The target is a MurR/RpiR family transcriptional regulator from Caldifermentibacillus hisashii.

Target sequence: MQFQERIQKYEYKLNDTDDQIIEYIINHKQEITNISIQTLASRLYTVPNTIVRLSKKLGYDGFSHLKNSLKDELVNREIPVENSTYSIIKKHLN

Starting nanobody, numbered sequentially along the chain: EVQLVESGGGVVQPGGSLRLSCVASRINFRSYMFAWYRQTPGNQRDWLATIFRRRSAKYADSVKGRFTVSRDNAKNTVYLQMNSLRPEDTALYYCRDRLYEYWGQGTLVTVSS

Co-folded model of the target and the binder:
């Protein structure tokens, strides 16, 4: 399930603080896949626990799961299917 | 796919007011956050304001106190109320959804005597 689909599915759990974090993530997807939860919390003027709670509201196991899921979404959009190492691995698994 | 259509642009004198509208279709409007941007020729699009799902808002310093963003969930519409307009507010104004980042086509605002 993609990030934007999760936001729509679980919208009833989200508060104003959650929405501000979500907006930041959408605007900075590439950056946040490579930073720590402490760095992200500092940039948002909040604490890591707030980000953990948001991740769980969206159906992730935590922020690491959220980050890895976003990273996979970005990789699939940026790499041509024919030449991608991910595409080669996916073929062998099927 | 989301469709965004801006309207309400026009010619206005300095000190005047305009209200821009952005009608969003083919979405669950209540789930979306939206932003307003503007662009002058040869420049990047400048962020002006964001309206969140529960109607809180944030603004760029250049428009704070003069512009107000709002939403009407029953009409699937986002508004930008622009007061105390200045010649430097002359630009093409865009709305953008903050979930999938699609743009509208823009509406032109000209502030001149």
């Amino acid at each position: 399930m993609q990030f934007q689909e999760r936001i729509q599915k679980y919208e009833y759990k989200l508060n104003d603080t959650d929405d501000q974090i979500i907006e930041y993530i959408i605007n900075h997807k590439q950056e946040i896949t490579n930073i720590s939860i402490q760095t992200l919390a500092s940039r948002l003027y909040t604490v890591p626990n707030t980000i953990v709670r948001l991740s769980k509201k969206l159906g992730y196991d935590g922020f690491s799961h959220l980050k890895n899921s976003l990273k996979d979404e970005l990789v699939n959009r940026e790499i041509p299917v024919e030449n991608s190492t991910y595409s080669i691995i996916k073929k062998h698994l099927n | 796919e989301v469709q965004l259509v801006e309207s309400g642009g026009g010619v206005v004198q300095p000190g005047g007011s305009l209200r821009l509208s952005c009608v969003a279709s083919r979405i669950n409007f209540r789930s979306y956050m939206f932003a307003w941007y503007r662009q002058t020729p040869g420049n990047q699009r400048d962020w002006l304001a964001t309206i969140f799902r529960r109607r809180s808002a944030k603004y760029a310093d250049s428009v704070k106190g003069r512009f107000t963003v709002s939403r009407d969930n029953a009409k699937n519409t986002v508004y930008l109320q622009m007061n105390s307009l200045r010649p430097e507010d002359t630009a093409l104004y865009y709305c953008r959804d903050r979930l999938y980042e699609y743009w509208g086509q823009g509406t032109l605002v000209t502030v001149s005597s």

Every structure here is predicted, and each statement about binding is computed from those structures rather than measured.

What does F52Y do in the nanobody's CDR2, where the phenylalanine lies against the target's D19, Q20 and E23? The modelled interaction gets stronger. Tyrosine keeps those contacts, reaches D16 and hydrogen bonds to E23. The binder's K58 loses its salt bridge to E23, but the backbones of its R54 and S56 now bond to D16. A ring with a hydroxyl seems well suited to this acidic patch. The variant replaces the starting design as the reference, the best so far.

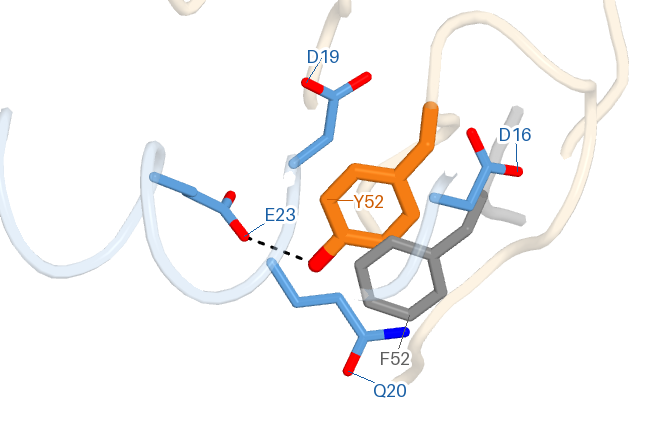
F52Y beside target D16, D19, Q20 and E23, with the old side chain gray, the new one orange and target residues blue. Each close-up shows one of several predicted models, with close polar atoms joined by dashes; the text goes by what most predictions agree on, which may be fewer bonds.

How does Y52R fare, putting a positive charge where the tyrosine meets target D16, D19, Q20 and E23? Predicted affinity is much lower, and the model cannot place the binder reliably. Opposite charge is apparently no substitute for the ring's broad, rigid surface.

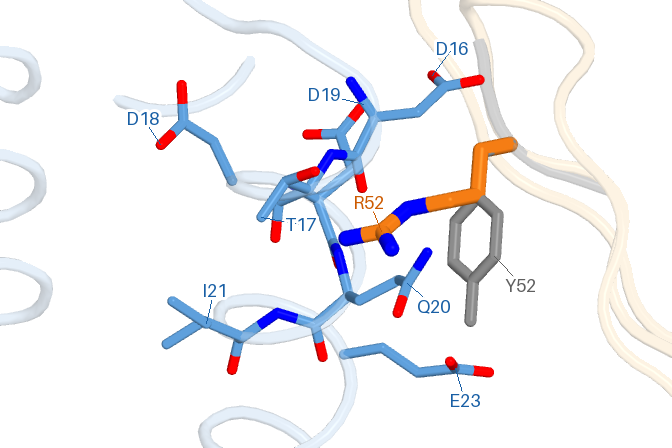
Y52R laid onto the reference pose, near target D16, D19, Q20 and E23.

What about R53L+Y100M? In CDR2, R53 forms a salt bridge with target D19 and contacts I7, E11 and D16, while Y100 in CDR3 touches Q4 and hydrogen bonds to Q8. This variant is far less likely to bind, by the model, and has no trustworthy pose. Neither new side chain can supply the old polar bonds, but their separate effects are unknown.

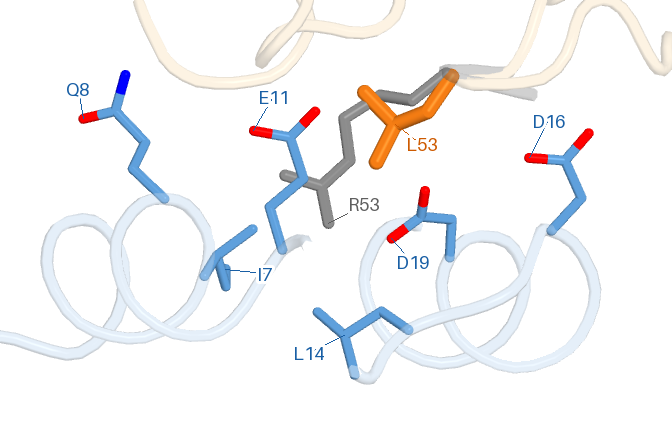
R53L laid onto the reference pose, near target I7, E11, D16 and D19.

Does branching matter in L99I? This CDR3 leucine rests on the target's I7 and Q8 and bonds to Q4 through its backbone. The change is predicted to be beneficial and is carried forward. Isoleucine keeps the backbone bond and lies against Q4 and Q8, and Q8 trades its hydrogen bond with the binder's Y100 for bonds with S31 and R53. Branching closer to the backbone may seat the loop better on this helix.

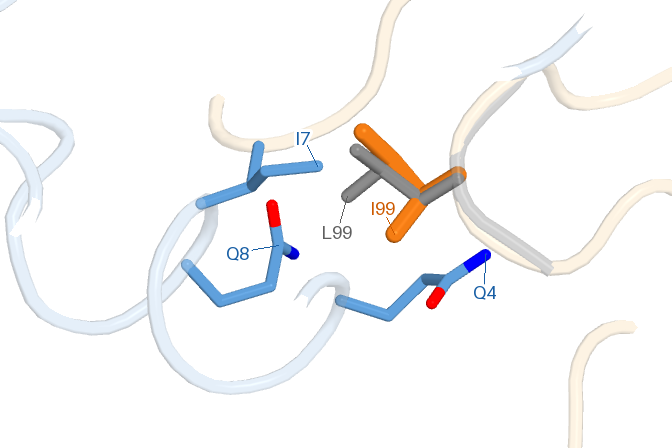
L99I with target Q4, I7 and Q8, the old binder laid onto the new pose.

What follows from R30S in CDR1, where the arginine only grazes the target's E11? Predicted affinity is about the same, so the reference stands. Serine is equally peripheral, suggesting that the arginine contributes little.

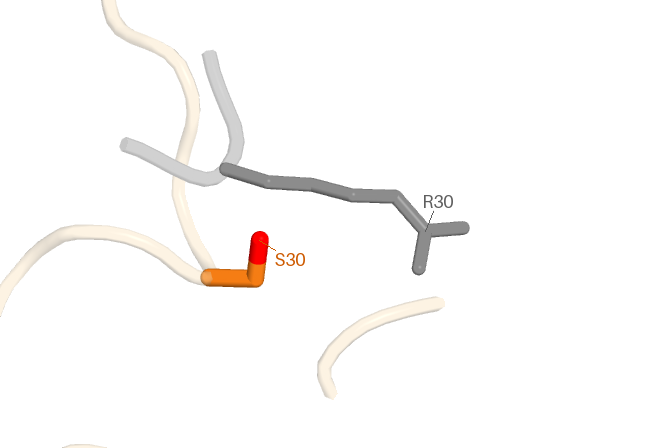
R30S, with no target residue close enough to be drawn.

What happens with R54K? This CDR2 arginine hydrogen bonds to the backbone of target L14, rests on D16 and bonds to D16 through its own backbone. The swap is predicted to be neutral and is not kept. Lysine holds both D16 contacts, while the L14 bond and the binder's R53 bond to Q8 disappear, so those two appear dispensable.

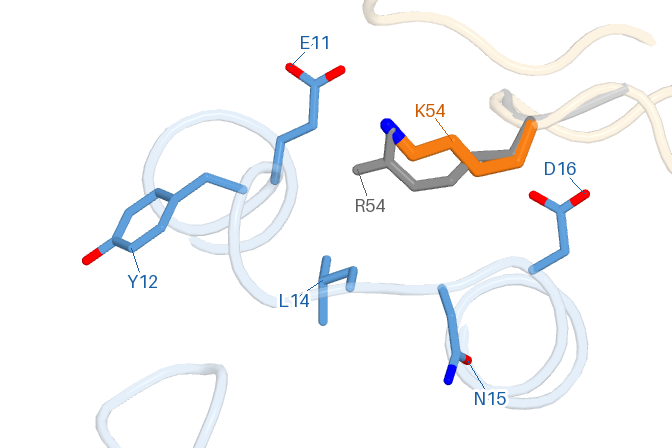
R54K near target L14, N15 and D16.

And R54K+R98E, which pairs that swap with a charge reversal in CDR3? R98 forms a salt bridge with the target's E23 and a hydrogen bond with N27. The pair is predicted to strengthen binding and becomes the reference. K54 lies along N15 and D16, and E98 keeps the N27 bond despite sitting near the like-charged E23. The binder's R96 now bonds to N27, M33 reaches E23 and I99 moves from Q8 to I7, while S31 and R53 lose their Q8 bonds.

Since R54K alone is neutral, the gain probably comes from R98E, by itself or in combination. Charge pairing does not explain it, but removing the long arginine may let its neighbours settle.

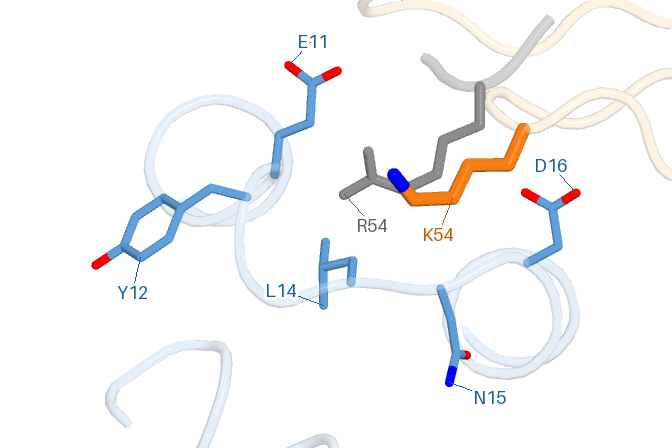
The R54K change of this pair, near target L14, N15 and D16.

Where does Y52M+R55L lead? Y52 spans target D16, D19, Q20 and E23, and its CDR2 neighbour R55 bonds to D16 through its backbone. The modelled interaction gets weaker. Methionine touches only Q20 and E23, and leucine makes no consistent contact. The binder shifts, and although K58 regains its salt bridge, R53 and K54 lose their backbone bonds to D16. Losing the ring is a plausible cause, but R55L may share the blame.

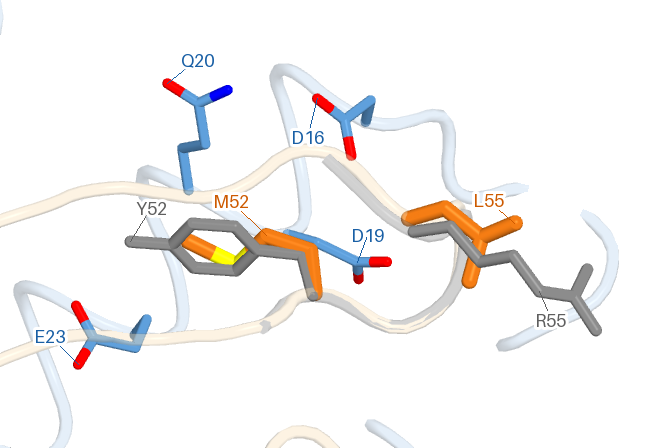
Y52M+R55L with target D16, D19, Q20 and E23, the old binder laid onto the new pose.

What does E98Q do, removing the charge from a glutamate that sits by target E23 and bonds to N27? Predicted affinity hardly moves, and E98 stays. Glutamine hydrogen bonds to E23 instead. Negative charge thus seems unnecessary here, which fits the idea that the earlier gain comes from dropping arginine.

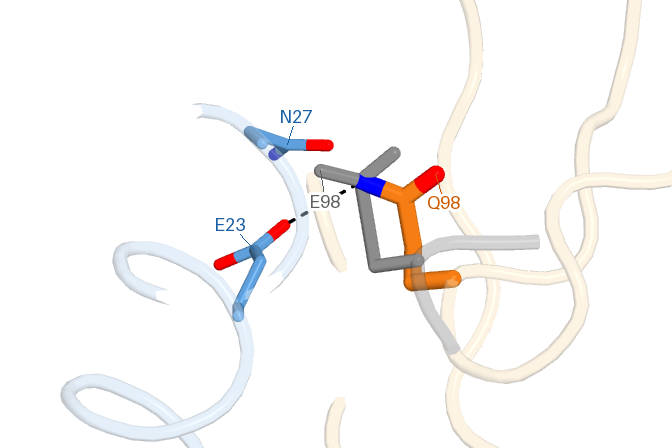
E98Q beside target E23 and N27.

How does R30A compare, trimming the arginine that brushes target E11 to a methyl group? It is about as likely to bind as the reference, by the model. Alanine remains marginal, and the binder's S31 gains a backbone bond to Q8 without evident benefit.

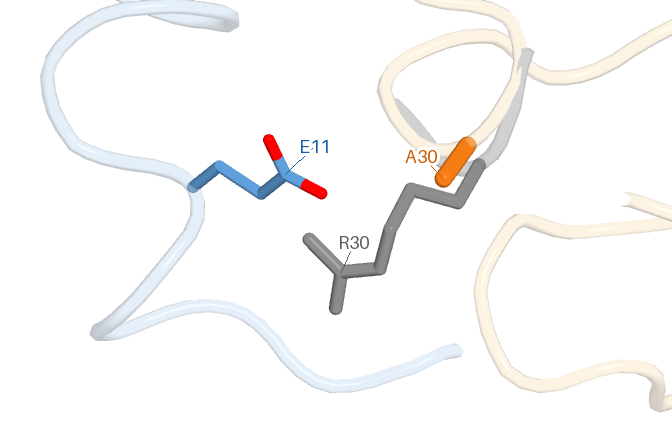
R30A near target E11.

What comes of I99Q, a polar side chain in place of the isoleucine that touches target Q4 and I7? It is predicted to weaken binding greatly. Glutamine still meets I7 but loses Q4, including the backbone bond. The binder's Y100 picks up a bond to Q4, yet over in CDR2, R53 and R55 lose their backbone bonds to D16. A hydrophobic anchor at 99 may help position the whole binder.

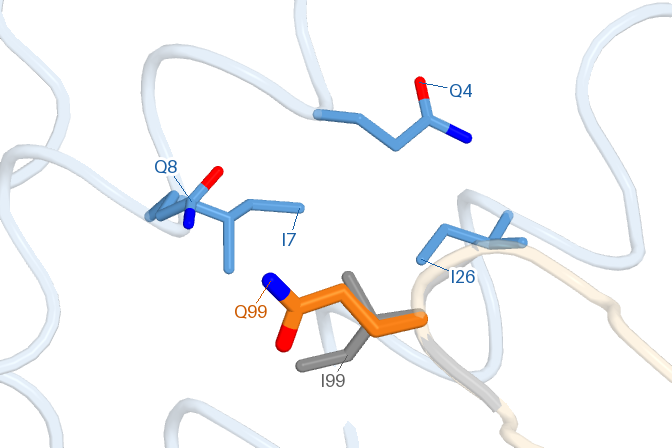
I99Q with target Q4, I7, Q8 and I26, the old binder laid onto the new pose.

What is the effect of S56G in CDR2, where serine bonds to target D16 through both side chain and backbone? The prediction is neutral, leaving the reference unchanged. Glycine retains the backbone bond, while the binder's R55 loses its own and R53 gains a bond to Q8. The serine hydroxyl looks optional.

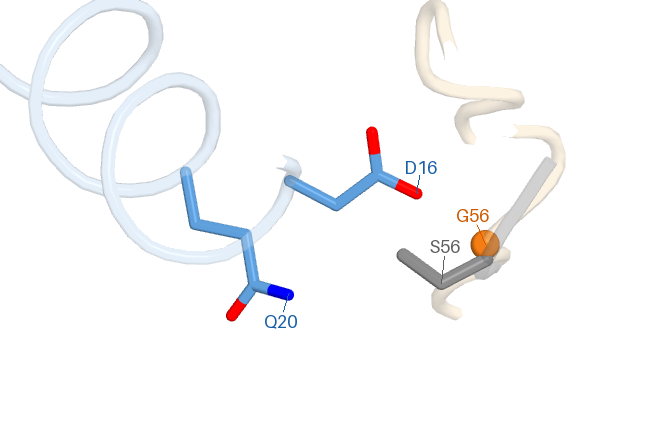
S56G near target D16 and Q20.

And R30K, which keeps the charge of the arginine at the fringe of target E11? The modelled interaction is essentially unchanged. Lysine makes as little contact, and new bonds from the binder's S31 to Q8 and R53 to I7 bring no clear gain. Position 30 appears indifferent to size and charge.

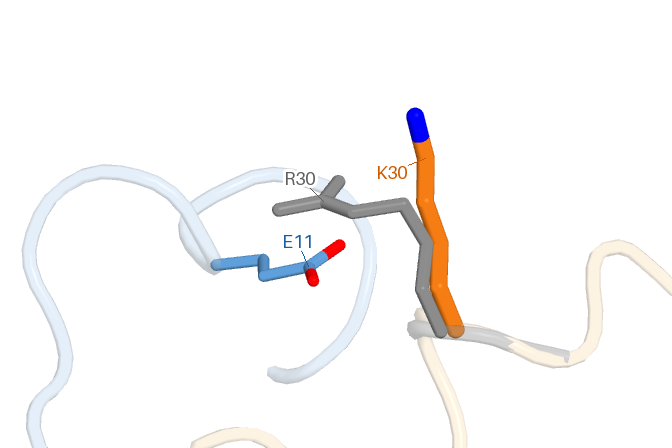
R30K near target E11.

What does R53Y bring, setting a ring where arginine lies on target E11, bonds to D16 by its backbone and pairs with D19? It is predicted to be strongly deleterious, and no dependable pose emerges. With only this residue changed, the result points to R53 itself. Tyrosine, like leucine earlier, lacks the positive charge that probably suits these acidic surroundings.

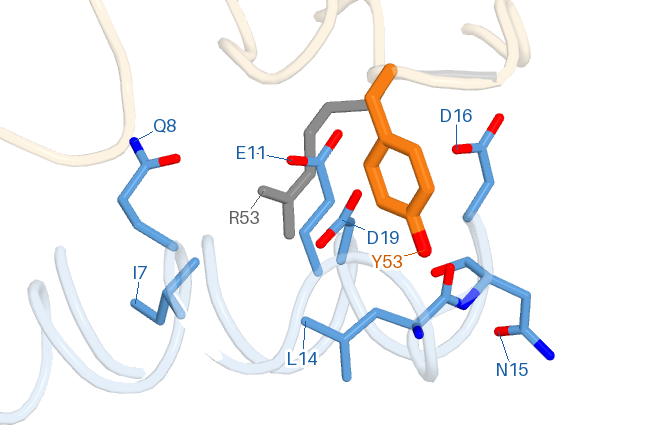
R53Y laid onto the reference pose, near target E11, D16 and D19.

How does S31R turn out, replacing a CDR1 serine that hydrogen bonds to the target's E11? Predicted affinity stays level, and serine is retained. Arginine bonds to Q8 rather than pairing with E11, and the binder's R53 and Y100 also engage Q8. The new contacts may simply offset the lost one.

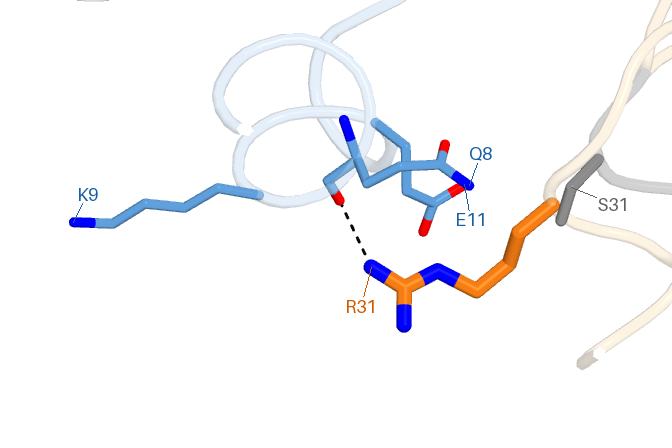
S31R near target Q8, K9 and E11.

What about S31N+I99Q, altering both the serine bonded to target E11 and the isoleucine against Q4 and I7? The modelled interaction gets much weaker. Asparagine touches E11 without a hydrogen bond, and glutamine again keeps only I7. The binder's R53 also leaves E11, and R55 loses D16. I99Q alone produces a large drop, so it could account for this one.

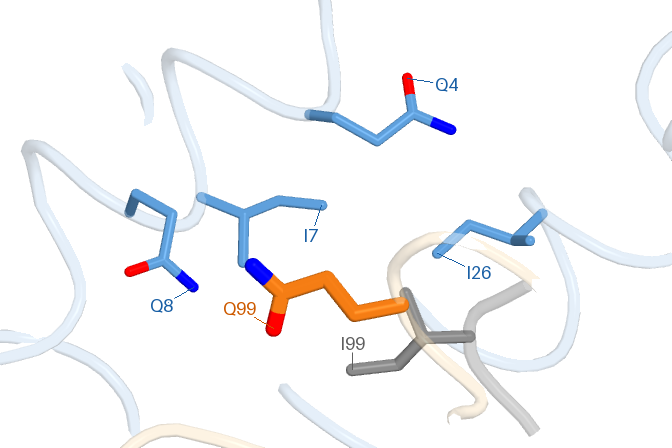
The I99Q change of this pair, with target Q4, I7, Q8 and I26.

What happens when Y32F removes the hydroxyl from a CDR1 ring resting against target Q8? The change is predicted to be neutral and is not adopted. Phenylalanine makes the same contact. Unlike Y52, this tyrosine has no hydrogen bond to the target to lose, so the ring appears sufficient.

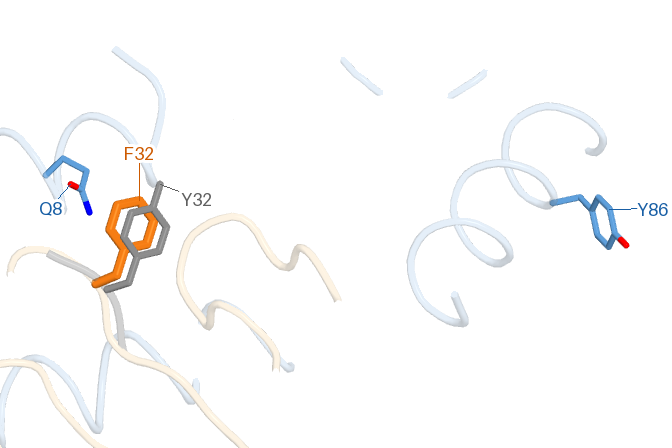
Y32F near target Q8 and Y86.

Where does K54N+I99L leave the design? K54 lies along target N15 and D16, and I99 against Q4 and I7. The variant is much less likely to bind, by the model. Asparagine hydrogen bonds to D16 and leucine touches Q4, I7 and Q8, but the binder moves: Y52 and R53 lose their hold on D16, and R53 leaves E11, while Y100 gains Q8. Leucine's earlier disadvantage may contribute, as may the lost charge at 54, but the two cannot be separated here.

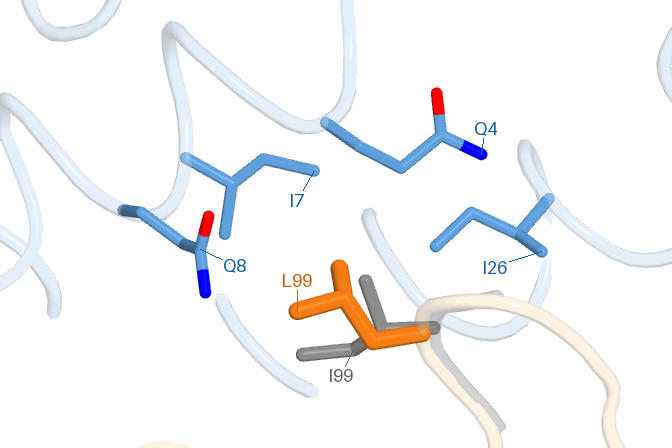
The I99L change of this pair, with target Q4, I7, Q8 and I26, the old binder laid onto the new pose.

The best design overall carries F52Y+R54K+R98E+L99I. Its interface is modelled with confidence, and its predicted affinity is much higher than that of the starting nanobody.

Final sequence: EVQLVESGGGVVQPGGSLRLSCVASRINFRSYMFAWYRQTPGNQRDWLATIYRKRSAKYADSVKGRFTVSRDNAKNTVYLQMNSLRPEDTALYYCRDEIYEYWGQGTLVTVSS

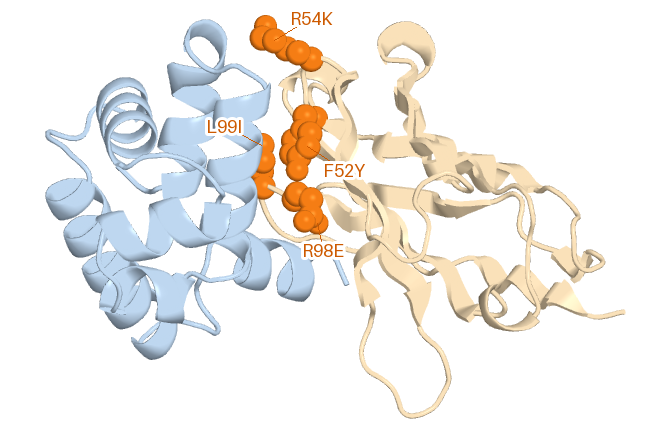
The final complex, with the target pale blue, the binder pale orange and side chains that differ from the start as orange spheres.

The predictions favor a binder that covers the target's acidic D16, D19 and E23 with CDR2 and anchors CDR3 against Q4 and I7. On the binder, that means tyrosine at 52 for its ring and hydrogen bond, arginine at 53 to pair with D19, and hydrophobic isoleucine at 99. Position 54 takes lysine or arginine, within a loop whose backbone bonds to D16, and 98 does well with glutamate or glutamine, even beside E23. Positions 30, 31, 32 and 56 tolerate the single changes tried.

The model argues against giving up the ring at 52, the charge at 53 or the hydrophobic side chain at 99, and against adding positive charge merely because this face of the target is acidic.